A lone histidine sits on a strand in the middle of this binding site, with acidic side chains, a phenylalanine and the face of a helix around it. The target is a polymerase beta nucleotidyltransferase domain-containing protein from Candidatus Shapirobacteria, possibly just one domain of it, and the binder is a nanobody. Every structure and binding effect here is computed, not measured.

Target sequence: MKKIYKNIALKYASILNKNGINVDALYLFGSRIKGTNDKYSDLDTCIVSKSFGEDRVKNSADLYFYTKNASPLIEPHPFSLTDFKDKSNDFAQEIQKTGVRII

Starting nanobody: QVKLEESGGGLVQAGGSLRLSCAASGSISRIRYVGWFRQAPGKEREFVADIYLKRGYTYYADSVKGRFTIYRDNYKNTVYLQMNSLKPEDTAVYYCNALQGRPFPVYWGQGTQVTVSS

Co-folded model of the target and the binder:
Amino acid sequence: MKKIYKNIALKYASILNKNGINVDALYLFGSRIKGTNDKYSDLDTCIVSKSFGEDRVKNSADLYFYTKNASPLIEPHPFSLTDFKDKSNDFAQEIQKTGVRII
Amino acid sequence: QVKLEESGGGLVQAGGSLRLSCAASGSISRIRYVGWFRQAPGKEREFVADIYLKRGYTYYADSVKGRFTIYRDNYKNTVYLQMNSLKPEDTAVYYCNALQGRPFPVYWGQGTQVTVSS
């Protein structure tokens, strides 16, 4: 994994924490982590937060808002603590299996 | 510009099933997520389910998990919500929405009424 991706992720987490979105975990995943990306690929960024409720549109909007302060590459994906730990959540399971935990 | 059109609502007995459709048109290649929310009279709008179109991963509210299934038809640019084992508390107007990539606009459909009688 390129060091630049880790630096982008840490900057993004800092911005989120400063703005009331507690970052309980951060995973990078997807093509840039698998090495199957092209130069236009997103940096898929999973944010696990106790600040997130069930309204995923609101959670996504909050995460997208702060990408402008970190990097245009970021594609954020919100998860509550509960849903990220749920073994029946296929997306959460894929991220845990194939992603890299930064925080 | 994305336009969303819901259909498939109606009246059904408790224990029954309905399938809602959300047909998308316009600039659909940039859509990242499609989801469903519902709102009963006098209540706040609540999340039901969504699907991440890039990989097909789904996410459900606890209240509908195991009973509702969200899925897409790539051929028709349509996302469906299959609702099984319906209960009177599922009665609401159901709205689909779409989240695009930058600048992250959210689009909403007009809503479709679902009424579950006991």
């Amino acid at each position: 994994m390129k060091k630049i991706y880790k630096n982008i992720a840490l900057k993004y987490a800092s911005i989120l924490n400063k703005n009331g979105i507690n970052v309980d975990a951060l995973y990078l995943f997807g093509s840039r982590i698998k090495g199957t990306n092209d130069k236009y690929s997103d940096l898929d960024t999973c944010i696990v937060s106790k600040s997130f409720g069930e309204d995923r549109v609101k959670n996504s909007a909050d995460l997208y808002f702060y990408t402008k302060n970190a990097s245009p590459l970021i594609e954020p994906h919100p998860f509550s603590l509960t849903d990220f730990k749920d073994k029946s959540n296929d997306f959460a399971q894929e991220i845990q299996k194939t992603g890299v935990r930064i925080i | 510009q994305v336009k969303l059109e819901e259909s498939g609502g109606g009246l059904v007995q408790a224990g029954g099933s309905l399938r809602l459709s959300c047909a998308a048109s316009g600039s659909i290649s940039r859509i990242r997520y499609v989801g469903w929310f519902r709102q009963a009279p006098g209540k706040e709008r609540e999340f039901v389910a969504d699907i991440y179109l890039k990989r097909g991963y789904t996410y459900y509210a606890d209240s509908v998990k195991g009973r509702f299934t969200i899925y897409r038809d790539n051929y028709k640019n349509t996302v469906y919500l299959q609702m099984n084992s319906l209960k009177p508390e599922d009665t609401a107007v159901y709205y689909c929405n779409a989240l695009q990539g930058r600048p992250f606009p959210v689009y909403w459909g007009q809503g479709t009424q679902v009424t579950v009688s006991s």

Residues are numbered sequentially along each chain, without an antibody numbering scheme. The histidine is the target's His77, and in the starting model it meets the binder's Tyr33 in CDR1 and Tyr52 in CDR2. CDR3 reaches the target's Val57 and Tyr64, while framework residues lie against the stretch from Glu54 to Val57. Each mutant is built on the incumbent, the best design so far, and compared with it. All substitutions are in the binder.

What does V106Y do in CDR3?

Result: it is predicted to be neutral. The binder's Val106 rests against the target's Val57, and tyrosine does the same. The larger ring finds no additional partner, and valine stays.

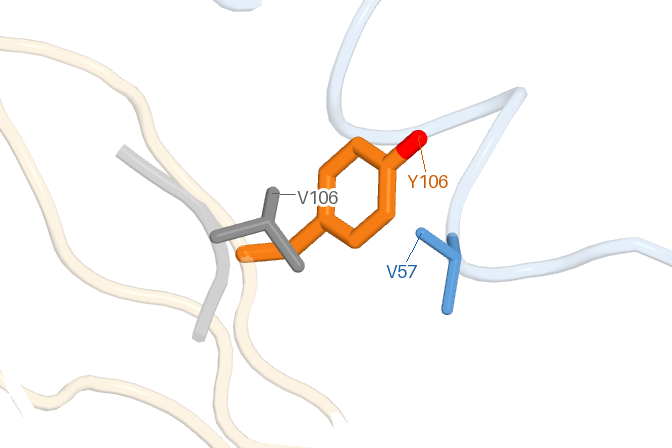
V106Y beside the target's Val57, with the old side chain in gray, the new one in orange and target residues in blue. These views use one predicted model apiece and draw its polar contacts as dashes; the text counts only contacts that most of the models share.

How does F104H fare in the same loop?

Result: the mutant ranks about level with the incumbent. Histidine takes over the phenylalanine's contact with the target's Tyr64, and the binder's Leu99 now touches that tyrosine too. A smaller, more polar ring seems to serve equally well, and the incumbent stands.

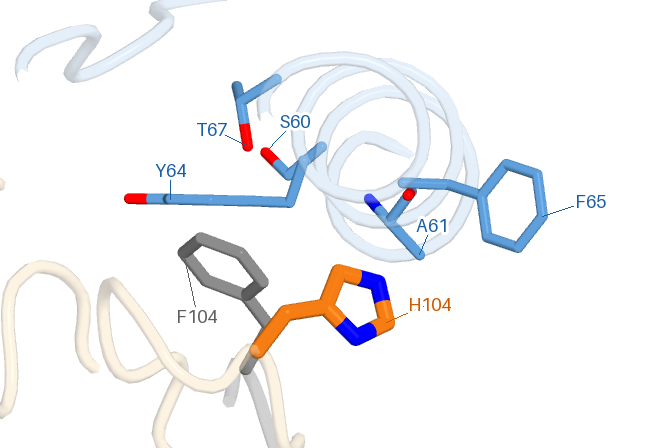
F104H with the target's Ser60, Ala61, Tyr64, Phe65 and Thr67.

What about F104E, which puts an acid there?

Result: predicted binding is essentially unchanged. Glutamate gives up the contact with the target's Tyr64 and finds no lasting replacement. The binder's Leu99 again meets Tyr64, which may compensate. Phe104 stays, though its ring looks dispensable at this stage.

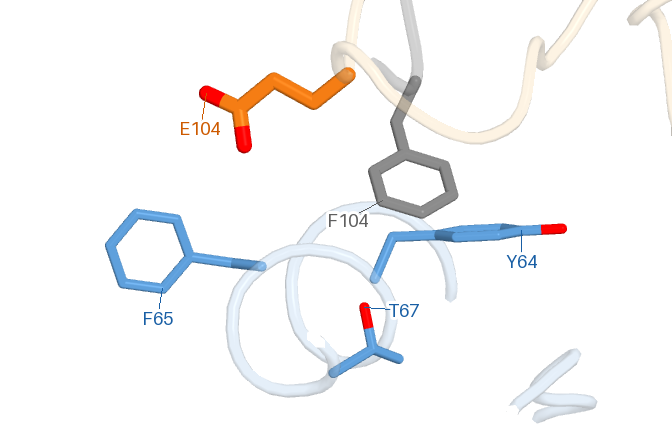
F104E with the target's Tyr64, Phe65 and Thr67.

What happens with Y52H and Y57R together in CDR2?

Result: a large predicted loss. In the incumbent, the binder's Tyr52 lies against the target's His77 and Phe91, and its Tyr57 against Phe91 and Glu94. The mutant cannot be placed reliably, so its contacts are unknown. Replacing both rings beside Phe91 may remove an anchor, but the pair does not show which change matters more.

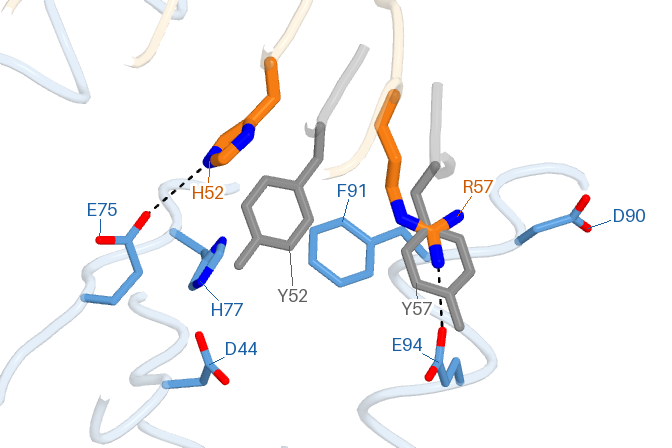
Y52H and Y57R with the target's Asp44, Glu75, His77, Asp90, Phe91 and Glu94.

How does the design respond to R102T in CDR3?

Result: the substitution is predicted to be neutral. The binder's Arg102 hydrogen bonds to the target's Thr67 and to the backbone of Ser71 and Pro72, whereas threonine only grazes Tyr64 and Thr67. The arginine stays, but its bonds apparently add little, perhaps because water competes for them.

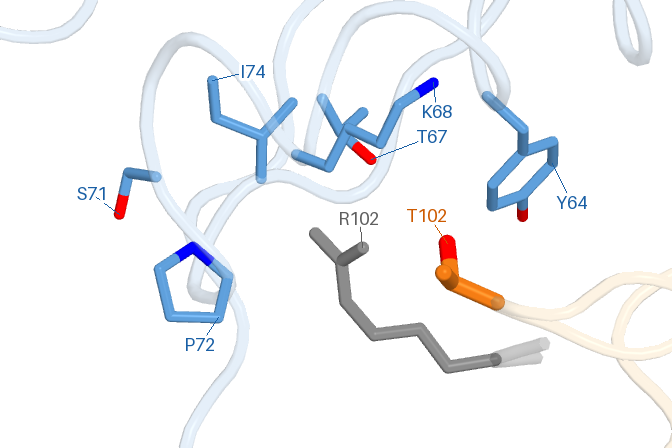
R102T with the target's Tyr64, Thr67, Lys68, Ser71, Pro72 and Ile74.

What comes of combining Y52T with Q100R?

Result: the mutant is predicted to bind more weakly. Threonine keeps the contact with the target's Phe91 but no longer reaches His77, and the binder's Lys54 loses its salt bridge to the target's Asp44. Arg100, replacing a glutamine with no regular partner, just brushes the target's Tyr64. The missing ring is a plausible cause, though not an isolated one.

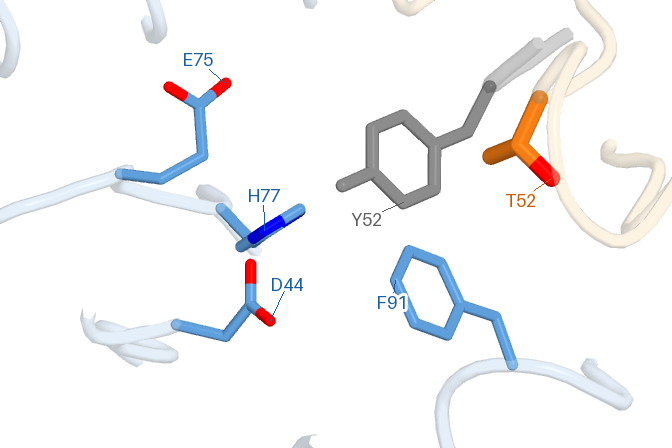
Y52T with the target's Asp44, Glu75, His77 and Phe91.

What does R55G do in CDR2?

Result: it is predicted to boost binding and becomes the incumbent. The binder's Arg55 sits close to the target's Lys34, placing positive charge against positive charge. Glycine makes no lasting contact, so the gain probably comes from ending that repulsion, perhaps helped by a more flexible backbone.

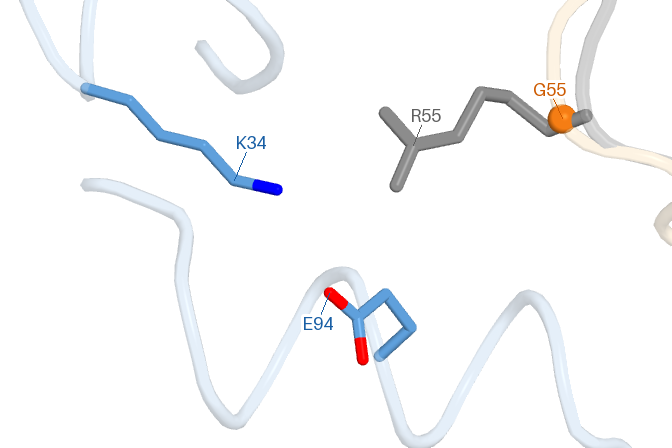
R55G with the target's Lys34 and Glu94.

On this background, how does Y52T fare alongside L99M?

Result: the pair ranks lower and is set aside. Methionine touches the target's Val57 just as leucine does. Threonine keeps Phe91 but loses His77, along with a hydrogen bond that the binder's Tyr52 makes to the target's Asp44 in this incumbent. Suspicion again falls on position 52, although a second substitution still clouds the comparison.

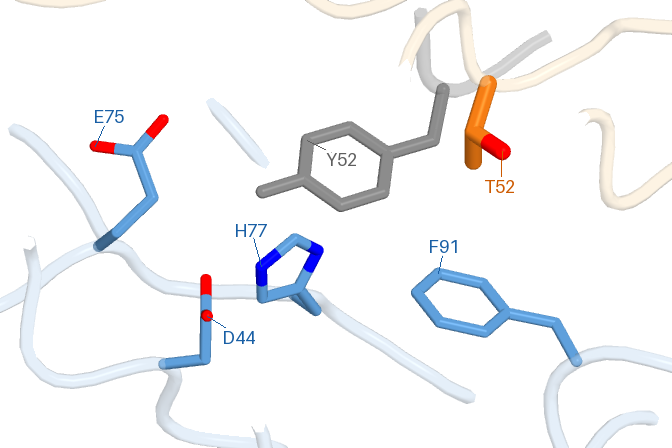
Y52T with the target's Asp44, Glu75, His77 and Phe91.

What do Q100W and F104H do together?

Result: there is no clear predicted gain or loss. The binder's Phe104 now covers the target's Ser60, Ala61 and Tyr64, while histidine only skims Tyr64. Tryptophan, for all its surface, finds no stable partner. New contacts elsewhere, including a hydrogen bond from the binder's Tyr59 to the target's Asp86, may offset what is lost. Neither substitution is kept.

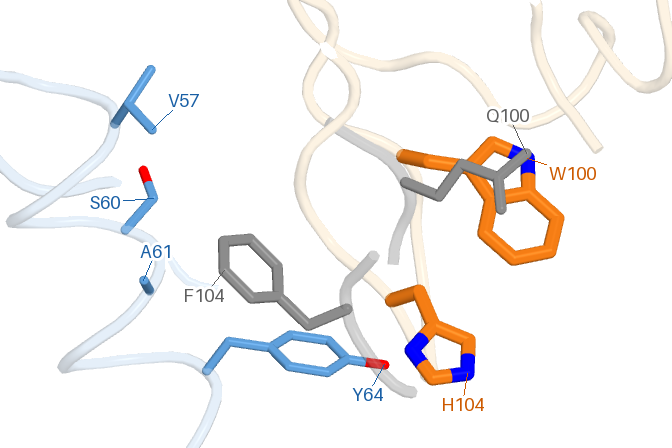
F104H and Q100W with the target's Val57, Ser60, Ala61 and Tyr64.

What is the effect of R32L in CDR1 with Y57H in CDR2?

Result: the combination is predicted to be neutral, leaving the incumbent in place. Leucine forfeits the salt bridges from the binder's Arg32 to the target's Asp42 and Glu75, though it still touches Glu75. Histidine keeps the tyrosine's contacts with the target's Asp90, Phe91 and Glu94 and adds hydrogen bonds to the acids. The changes may cancel, or each may matter little.

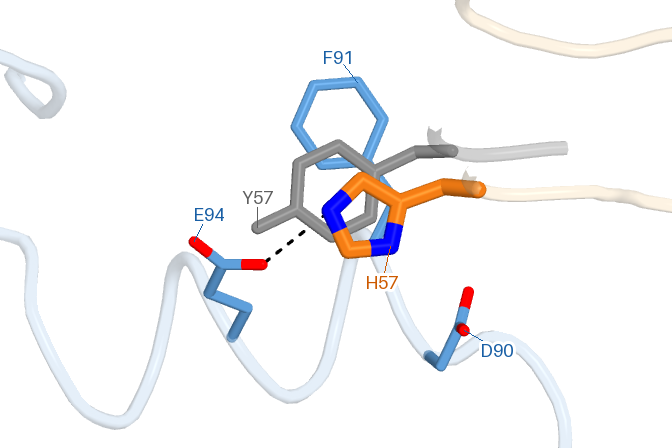
Y57H with the target's Asp90, Phe91 and Glu94.

What happens when G101L adds a side chain to CDR3?

Result: a predicted gain, and the mutant takes over as incumbent. Glycine only brushes the target's Tyr64 and Glu75, whereas leucine settles against Glu75 and His77, plausibly filling unused space. The binder's Arg30 also forms salt bridges with the target's Asp42 and Glu75, while its Tyr33 trades packing against His77 for Arg56. Some of the benefit may come from this rearrangement.

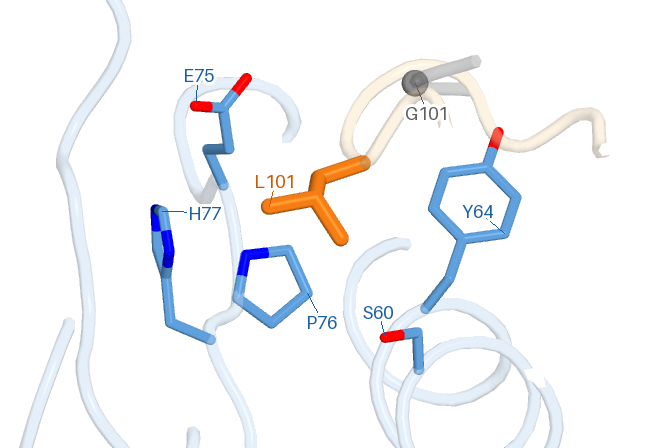
G101L with the target's Ser60, Tyr64, Glu75, Pro76 and His77.

How does Q100K fare with F104P?

Result: the pair is predicted to diminish binding. Lysine makes only a glancing contact with the target's Tyr64, and proline abandons the phenylalanine's place against Ser60, Ala61 and Tyr64. The binder's Arg30 also loses its salt bridges, so the disturbance reaches beyond CDR3.

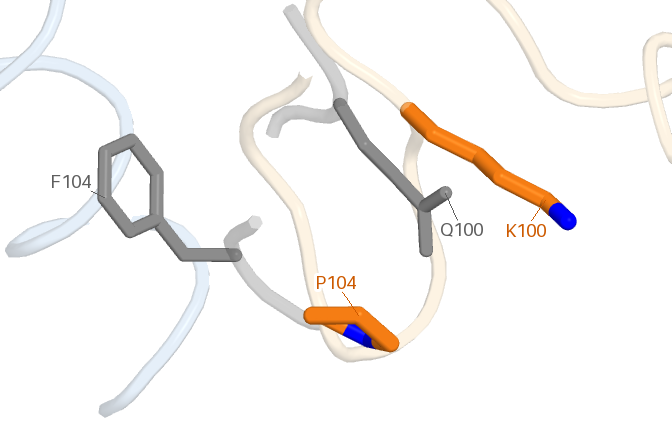
F104P and Q100K, with the old binder laid onto the new pose and no target residue near enough to draw.

And F104P by itself?

Result: it also ranks lower, so proline needs no help from Lys100 to cause a loss. The contacts with the target's helix and the salt bridges from the binder's Arg30 disappear again. Since glutamate left Tyr64 without penalty in an earlier background, lost contact may not be the whole explanation. Proline's rigid backbone probably bends the loop unfavorably.

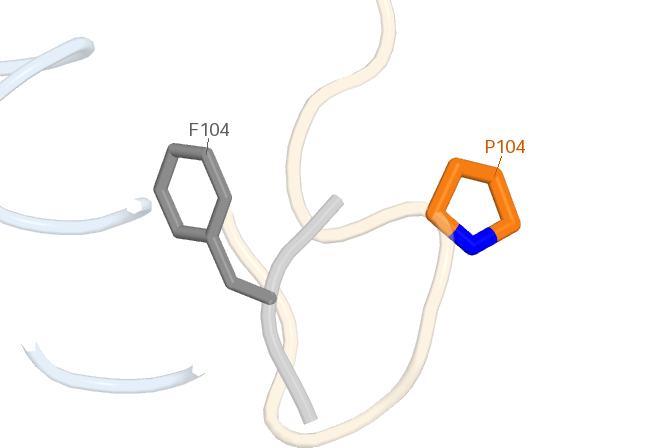
F104P, with the old binder laid onto the new pose and no target residue near enough to draw.

What does Y52T do on its own?

Result: it is predicted to be strongly deleterious. The mutant has no trustworthy pose, so the threonine's contacts cannot be read. This does isolate the binder's Tyr52, however, and agrees with every earlier mutant that replaced it. The likely reason is that a large ring spans the target's His77 and Phe91 in a way that shorter side chains cannot.

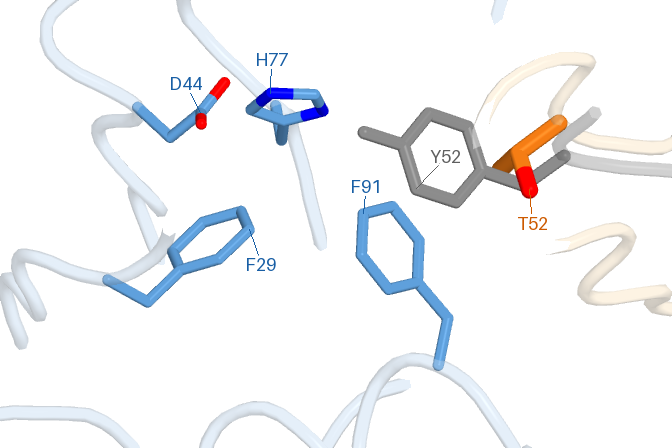
Y52T with the target's Phe29, Asp44, His77 and Phe91.

What follows from pairing R32I with Y57N?

Result: the mutant is predicted to bind more tightly and becomes the incumbent. The nanobody sits differently on the target. Position 32 exchanges its salt bridges to the target's Asp42 and Glu75 for a hydrophobic contact with Tyr64, while Asn57 keeps Phe91 and lets go of Asp90 and Glu94. The binder's Tyr52 now hydrogen bonds to the target's Glu75, and its Tyr33 meets Ser60. This mutant alone cannot divide the credit between the substitutions.

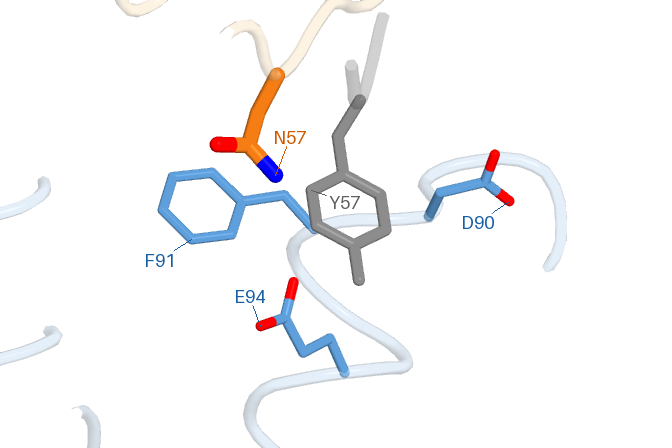
Y57N with the target's Asp90, Phe91 and Glu94.

What if I32R restores the arginine while Asn57 stays?

Result: the mutant ranks far lower. Arginine regains its salt bridges to the target's Asp42 and Glu75, but it leaves Tyr64 and the nanobody moves again. Glu75 loses its bonds to the binder's Arg30 and Tyr52. Ile32 therefore matters in this background, probably because it supports a better overall fit. Leucine, tried with His57, lay against Glu75 instead and brought no gain, so greasiness alone may not suffice.

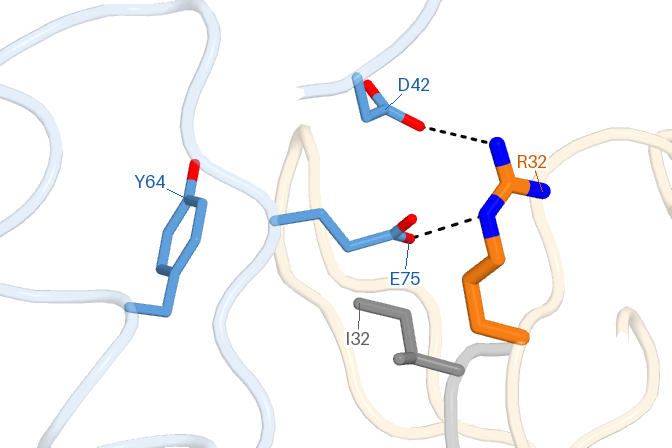
I32R with the target's Asp42, Tyr64 and Glu75.

How does I32R behave in the company of R102K?

Result: another large predicted loss. The binder's Arg102 has no lasting partner in the incumbent, whereas lysine forms a salt bridge with the target's Asp42 and hydrogen bonds to the backbone of Pro72 and Leu73. Yet Arg32 again swaps Tyr64 for the acids, the binder is repositioned, and its Tyr52 loses the bond to the target's Glu75. The added polar contacts do not make up for the reversion.

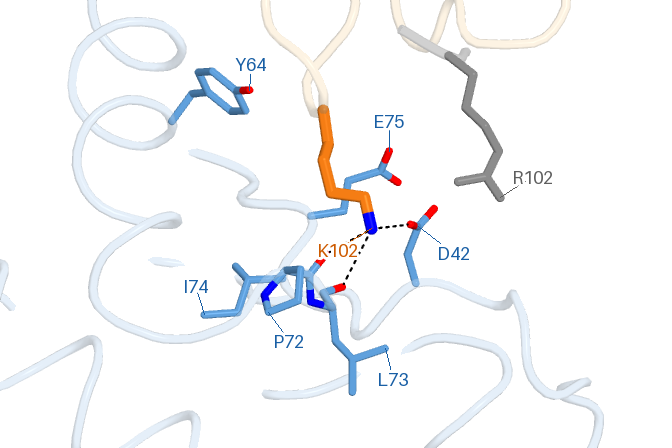
R102K with the target's Asp42, Tyr64, Pro72, Leu73, Ile74 and Glu75, with the old binder laid onto the new pose.

What does K54R do in CDR2?

Result: it is predicted to weaken binding, and lysine stays. The binder's Lys54 pairs with the target's Asp42, while arginine reaches both Asp42 and Glu75. Meanwhile Glu75 loses its salt bridge with the binder's Arg30 and its packing against Tyr52. The broader arginine seems to compete for an acid that is already well served.

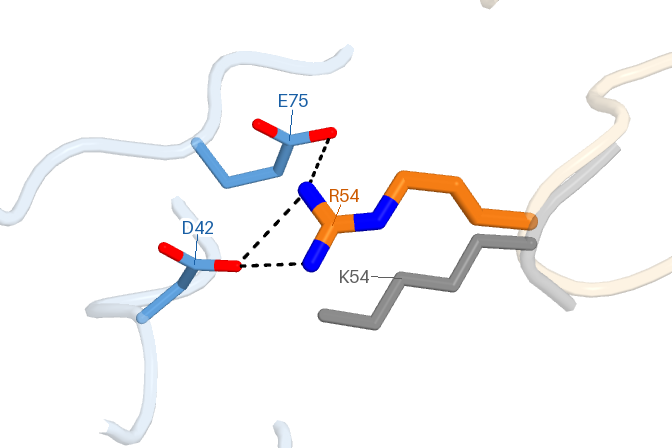
K54R with the target's Asp42 and Glu75.

The best design overall carries R32I, R55G, Y57N and G101L. It ranks far above the starting nanobody, and its interface is predicted with confidence.

Final nanobody: QVKLEESGGGLVQAGGSLRLSCAASGSISRIIYVGWFRQAPGKEREFVADIYLKGGNTYYADSVKGRFTIYRDNYKNTVYLQMNSLKPEDTAVYYCNALQLRPFPVYWGQGTQVTVSS

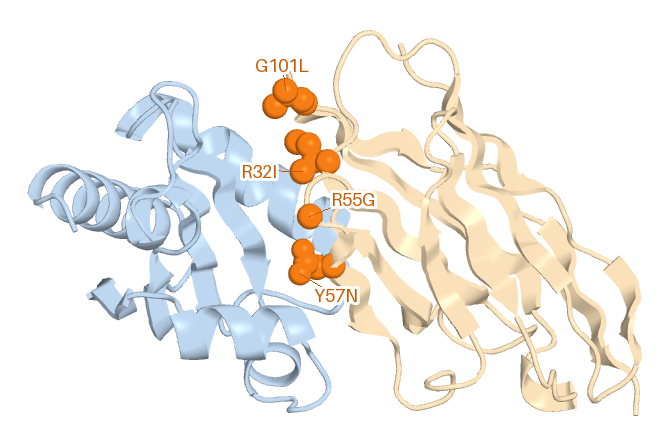
The whole final complex, with the target in pale blue, the binder in pale orange and the side chains that differ from the start as orange spheres.

The predictions favor a tyrosine at binder position 52, lying across the target's His77 and Phe91 and hydrogen bonding to Glu75. They also favor isoleucine at 32, at least alongside Asn57, where it joins the binder's Leu99 and Phe104 against the target's Tyr64. Leucine is preferred to glycine at 101, although it is not among the steady contacts in the final model.

Around this core, the modelled charges pair off: the binder's Arg30 with the target's Glu75, Lys54 with Asp42, Asp50 with Arg56, and Lys65 with Asp86. The binder's Tyr33 and Tyr59 add packing and hydrogen bonds. Of these positions only 54 was varied, and there lysine is favored over arginine. Binder positions 102 and 106 tolerate the single substitutions tried early on.

What the predictions disfavor is a smaller side chain at binder position 52, proline at 104, arginine at 55 beside the target's Lys34, and arginine at 32 or 54 in the final arrangement. Extra salt bridges to Asp42 and Glu75 look tempting, but they come with weaker predicted binding when they displace the contacts already holding that patch.